Interviewer: The target is a YbjN domain-containing protein from Corynebacterium.

Target sequence: MTAENITPLSFERITALFDEMGWRYDVQDTGTVLRTGFSGIGMELKQLGSSIAIVTTVAVDTVTAARFDEVLSWVEQYNNDNAFPTATALLDPERDFTAFGAAYTLPGDWGYTDDQFIAHITSGIEGVVNAGRDFLTAFAPEIIERIDENL

Starting binder: QDFYRSWKIMKRILKEIKEVFEEYMDDDDDPFIYMLYYSARYLLEKDKDDDTKYIRYIKRLLIMLIQFLANYLKDRDEEKYEEMKDFLDELMQ

Co-folded model of the target and the binder:
């Protein structure tokens, strides 16, 4: 091996990947957050120190703050059953809801080749999408049905 | 025993994070950080001081909160950013 392009993680690598793949996105804040969606699940990709995080939050009207412990139990089972992403129950007491959160973090201390980067980001996106859709299936099946009708 | 020590450390760190949160965050600045904070606060303020049922989840949640809060503070307050990194080191022991 005489030429390997192991490159540090950066926000620019994320946008370059999305441009190459033809995926739509918006950049929020100056160069720090990319917003996108797949299969009805919105998410953010952001640089987090030397790492990249892929994060979704899913909130629906019927999952109120009072249901936080119910969502927490479901989330803990989800984490037991799935290697990734990391699932969380997220409380918003002022808006009176409990959101589902999922996060995938790609460590960035050593960098990656383009092929490695593509594979990790693609797997992270898929994992976050699947987790968000699993939550909707469990807590708001009418919403997932509507999403699938519009595909 | 280890659970009691971890629980005390997490409660202390959350109390210090509360001061940073109140200084720098309102409810519209970063909804994810906002919700992480109130979730950790809800779980750590329950009646049971030694509830081991969720201790690993609370630790992961608090680590996530500190990581995202540190990233928010990086360009805003270097002293508080370094403090968040010290909290991560303490929790990772």
């Amino acid at each position: 091996m005489t030429a390997e392009n192991i490159t540090p993680l950066s926000f620019e690598r994320i946008t370059a990947l999305f441009d190459e793949m033809g995926w739509r996105y918006d950049v929020q804040d100056t160069g720090t957050v990319l917003r996108t969606g797949f299969s009805g699940i919105g998410m953010e990709l952001k640089q987090l120190g030397s790492s990249i995080a892929i994060v979704t939050t899913v909130a629906v009207d019927t999952v109120t703050a009072a249901r936080f412990d119910e969502v927490l139990s479901w989330v803990e089972q989800y984490n037991n059953d799935n290697a990734f992403p990391t699932a969380t129950a997220l409380l918003d007491p002022e808006r009176d809801f409990t959101a589902f959160g999922a996060a995938y973090t790609l460590p960035g201390d050593w960098g990656y080749t383009d092929d490695q980067f593509i594979a990790h980001i693609t797997s992270g996106i898929e994992g976050v999408v699947n987790a968000g859709r699993d939550f909707l299936t469990a807590f708001a099946p009418e919403i997932i049905e509507r999403i699938d009708e519009n595909l | 025993q280890d659970f009691y020590r971890s629980w005390k450390i997490m409660k202390r760190i959350l109390k210090e994070i509360k001061e940073v949160f109140e200084e720098y965050m309102d409810d519209d600045d970063d909804p994810f950080i906002y919700m992480l904070y109130y979730s950790a606060r809800y779980l750590l303020e329950k009646d049971k001081d030694d509830d081991t049922k969720y201790i690993r989840y609370i630790k992961r949640l608090l680590i996530m909160l500190i990581q995202f809060l540190a990233n928010y503070l990086k360009d805003r307050d270097e002293e508080k950013y370094e403090e968040m990194k010290d909290f991560l080191d303490e929790l990772m022991q």

All structures and binding outcomes here are computed, not measured.

The first round is N71K, where the binder's asparagine rests against target L48. Would it bind better or worse?

Designer: Neither; predicted binding is similar. The pose shifts, and the lysine adds target S51, T105 and a backbone hydrogen bond to G49, but contacts are lost elsewhere. We keep the starting design as the working design.

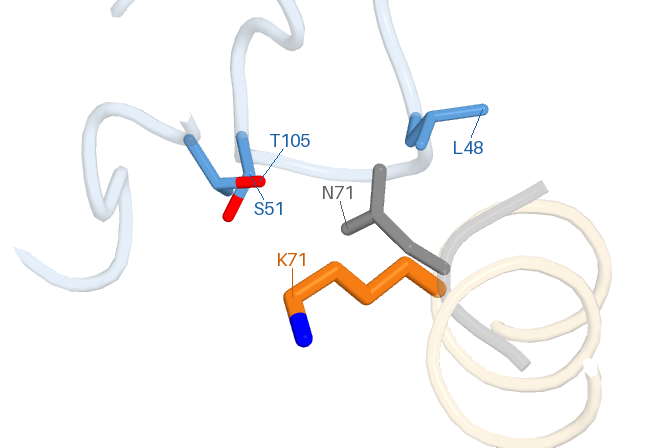
N71K beside target L48, S51 and T105, with the old side chain gray, the new one orange and target residues blue. Only one of the repeated predictions is pictured each time, with dashes for its possible hydrogen bonds; the text goes by what most predictions agree on, which may be fewer bonds.

Interviewer: Binder S39 touches target F68 and hydrogen-bonds to the backbone of A89 and L91. Could S39L boost affinity?

Designer: No, predicted binding falls sharply, with no reliable pose. Leucine's side chain cannot make those bonds and is probably too bulky so near the target backbone.

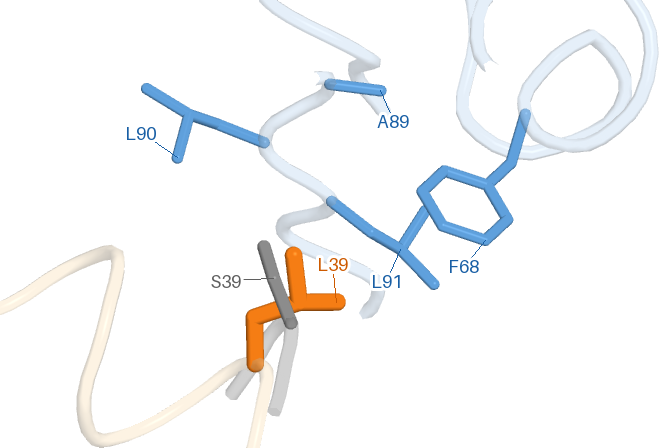
S39L with target F68, A89, L90 and L91.

Interviewer: Binder R60 forms a salt bridge with target E76, and M64 packs against T86 and T88. Does R60A with M64A make the association less stable?

Designer: Yes, it is predicted to weaken. Neither alanine keeps a steady contact, presumably being too short, though either mutation could be responsible.

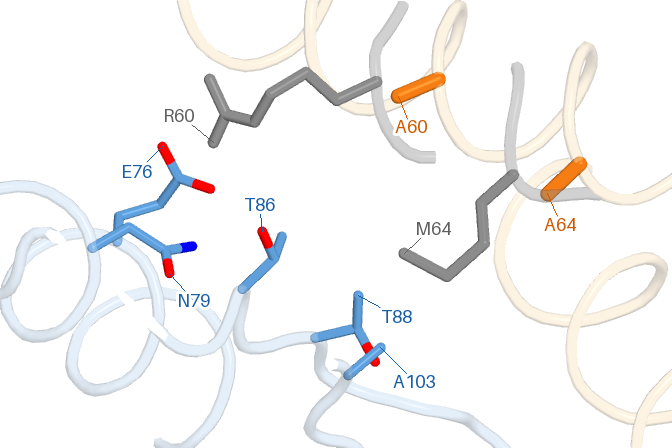
R60A and M64A with target E76, N79, T86 and T88.

Interviewer: Binder L43 leans on target F68. Better or worse after L43Y?

Designer: Worse, the prediction says. Tyrosine keeps that contact and adds target L91, but the pose moves. The larger ring may be hard to accommodate.

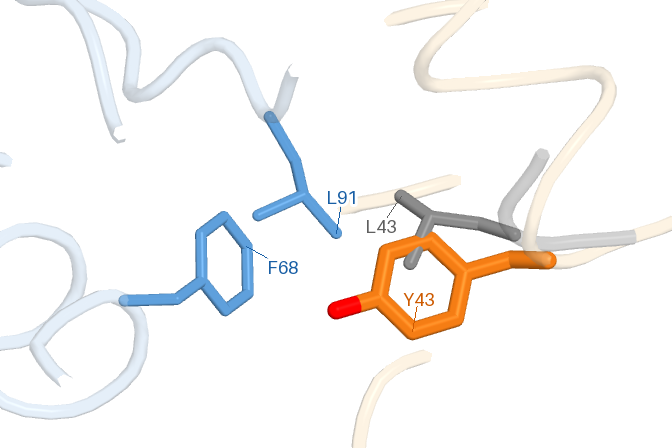
L43Y with target F68 and L91.

Interviewer: Binder L36 packs against target L90, and binder K46 pairs with target D69. Could L36T with K46H strengthen binding?

Designer: No, predicted binding stays level. Threonine only grazes L90, histidine has no steady partner, and the pose shifts. Neither original contact seems essential, but we carry neither mutation forward.

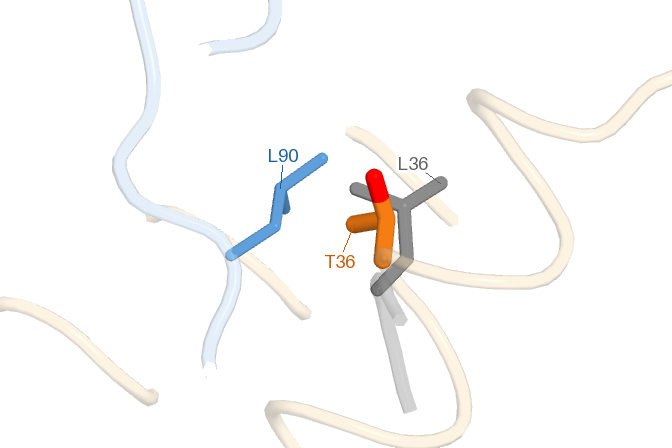
L36T with target L90.

Interviewer: Binder L61 sits on target T88. Does L61F destabilize the complex?

Designer: Yes, greatly, in the prediction. Phenylalanine meets target A89 instead, while binder M35 and Y38 lose contacts along target L91 to P93. The ring probably disturbs the neighboring helix's fit.

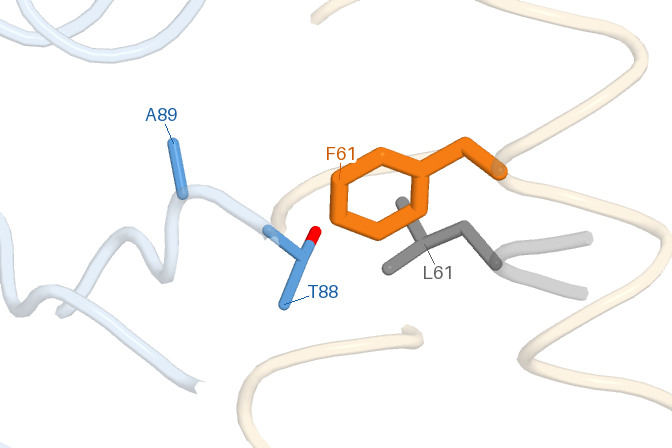
L61F with target T88 and A89.

Interviewer: Binder Y34 hydrogen-bonds to target E94, while I63 has no steady target contact. Would Y34E with I63A bind better or worse?

Designer: Better, as modelled, and this becomes the working design. Neither new residue holds a target contact. The pose shifts, bringing binder Y24 onto target L48 and binder D29 into a hydrogen bond with target R35. The contacts don't clearly explain the gain or say which mutation matters.

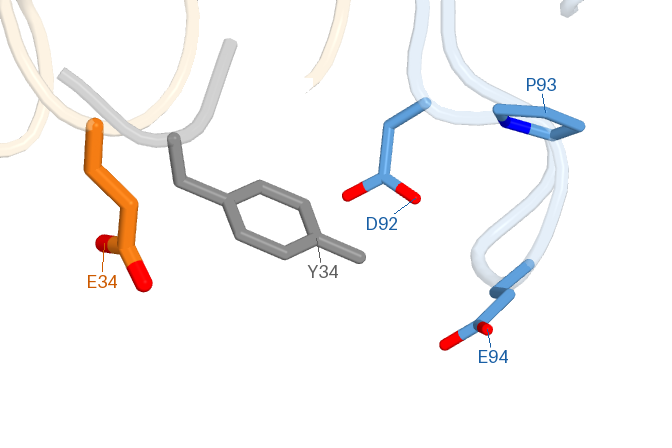
Y34E with target D92, P93 and E94.

Interviewer: Binder S39 still bonds to target L91's backbone, and R60 pairs with target E76. Could S39V with R60K raise affinity?

Designer: No, predicted binding drops steeply, and no dependable pose emerges. Lysine keeps the positive charge, whereas valine, like leucine earlier, removes the hydroxyl. I suspect position 39, though this round doesn't isolate it.

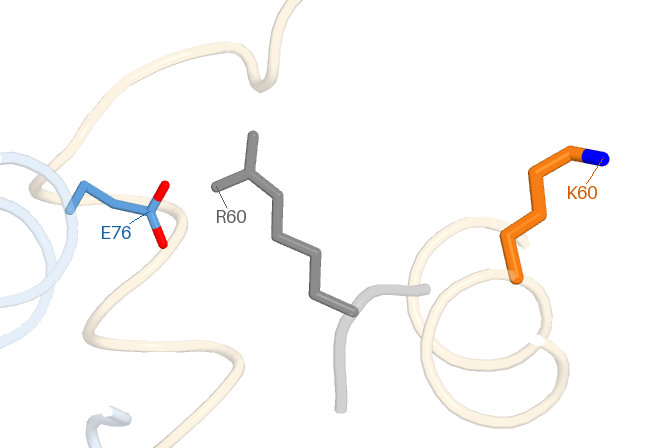
R60K with target E76.

Interviewer: Binder D30 pairs with target K46 near the like-charged E44, and binder F68 covers target L48, A53, V55 and A103. Does D30E with F68Y loosen the association?

Designer: No, computed stability is about the same. Glutamate keeps the salt bridge, and tyrosine keeps all those contacts but A103, likely because both preserve the basic chemistry. The working design stays.

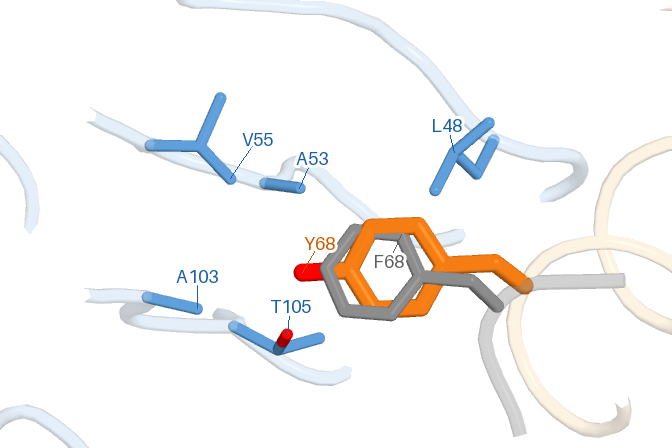
F68Y with target L48, A53, V55 and A103.

Interviewer: Binder P31 brushes target E44 and T57, and F32 lies across V55, G101, A102 and A103. Better or worse with P31V and F32L?

Designer: Far worse, by prediction, with no trustworthy pose. Leucine may not fill the space over those small residues, or losing proline may alter the start of the second helix.

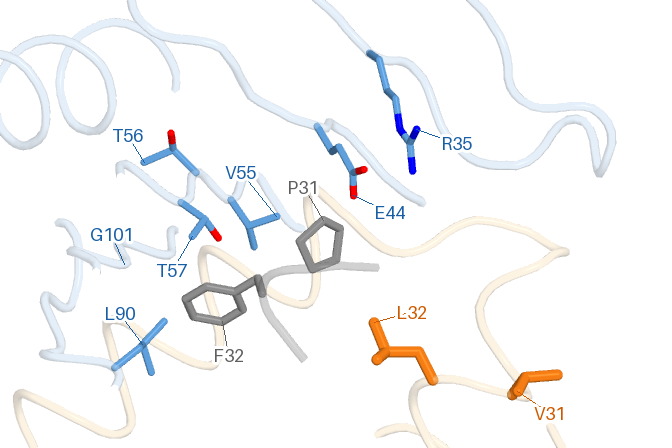
P31V and F32L with target V55, T57 and G101.

Interviewer: Binder Y57 packs against target F68, L72 and A89 and hydrogen-bonds to A89's backbone. Binder Y72 just reaches target L48 and G49. Could Y57L with Y72Q improve binding?

Designer: No, the model predicts a large loss and cannot place the binder confidently. Y57 is the likelier cause, since leucine lacks both its ring and its hydroxyl, but Y72Q may contribute.

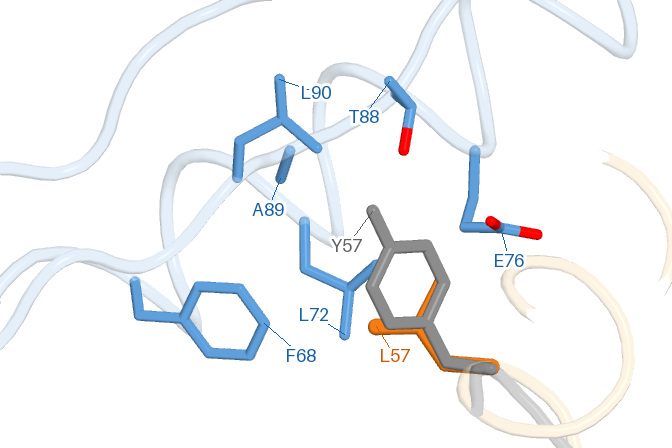
Y57L with target F68, L72 and A89.

Interviewer: Binder M64 packs against target T86 and T88. Does M64I make the association less stable?

Designer: No, it is predicted to become more stable, so M64I joins the working design. Isoleucine only skims those threonines, while binder D28 gains target V33 and binder M35 gains target T57. A compact hydrophobic side chain may let the binder settle better, though the local contacts don't show why.

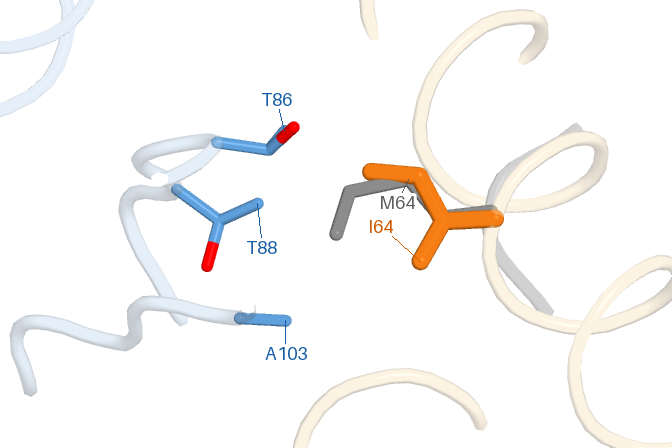
M64I with target T86, T88 and A103.

Interviewer: Binder D29 makes a backbone hydrogen bond to target R35, and M35 nestles among target T57, L90, F97 and A99. Would D29E with M35R bind better or worse?

Designer: Worse, the model suggests. Glutamate loses the hydrogen bond. Arginine keeps L90 and F97 but brings its charge near target R95. That largely hydrophobic patch probably suits methionine better, although either mutation could hurt.

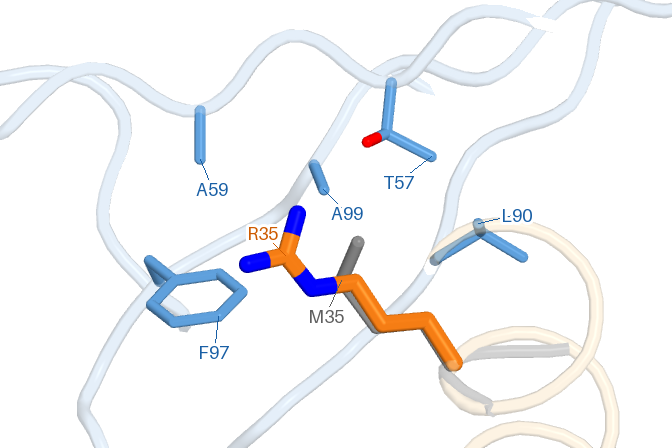
M35R with target T57, L90, F97 and A99.

Interviewer: Binder Y54 packs against target F68, D69 and L72, hydrogen-bonding to D69. Binder N71 touches target L48 and bonds to G49, backbone to backbone. Could Y54M with N71Y boost affinity?

Designer: No, predicted affinity falls. Y71 adds target S51 and T105, but M54 retains only a light touch on L72. Lysine made similar additions at 71 harmlessly, so I suspect the loss of Y54.

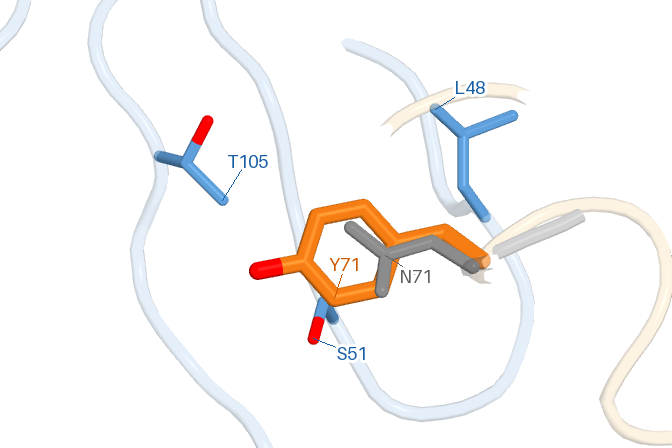
N71Y with target L48, S51 and T105.

Interviewer: Does Y54K alone, replacing that same tyrosine on target F68, D69 and L72, destabilize the association?

Designer: Yes, severely, according to the prediction. Lysine finds no steady contact despite the acidic D69, and binder K53 loses its salt bridge to that residue. The site appears to need tyrosine's ring and hydroxyl more than a positive charge.

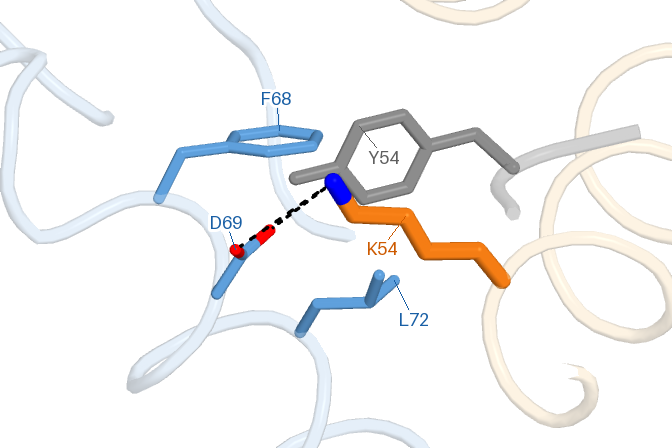
Y54K with target F68, D69 and L72.

Interviewer: Which design comes out best?

Designer: The one carrying Y34E, I63A and M64I. It has a confidently modelled interface and is predicted to bind far better than the start.

Final binder: QDFYRSWKIMKRILKEIKEVFEEYMDDDDDPFIEMLYYSARYLLEKDKDDDTKYIRYIKRLLAILIQFLANYLKDRDEEKYEEMKDFLDELMQ

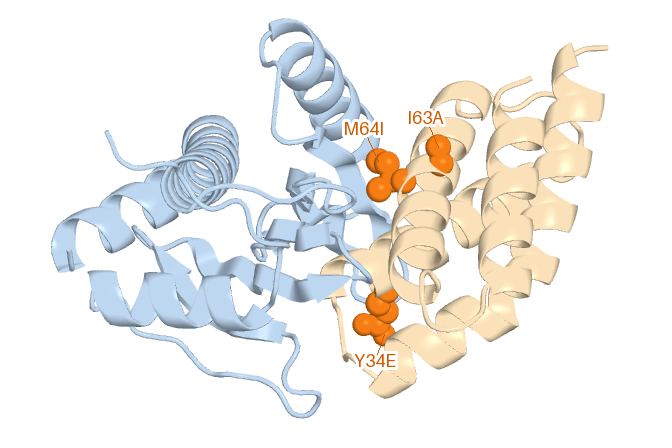
The final complex, with the target pale blue, the binder pale orange and the changed side chains as orange spheres.

Interviewer: What does this target want from a binder?

Designer: The predictions favor hydrophobic cover on its strands: binder F32 over target V55, G101 and A103, binder M35 against target L90 and F97, and an aromatic at binder 68 over target L48 and A53. They favor tyrosines at binder 54 and 57, which pack against target F68 and L72 and hydrogen-bond to D69 and A89 respectively, and a small serine at 39 bonding to target L91's backbone. Acidic binder residues at 28 and 30 pair with target K46, and isoleucine suits binder 64.

The clearest things to avoid are leucine at binder 39, aromatic replacements for the leucines at 43 and 61, and lysine at 54. The case for keeping F32, M35 and Y57 rests on paired mutations and is less certain. Throughout, the predictions favor side chains that fit over ones that merely touch more of the target.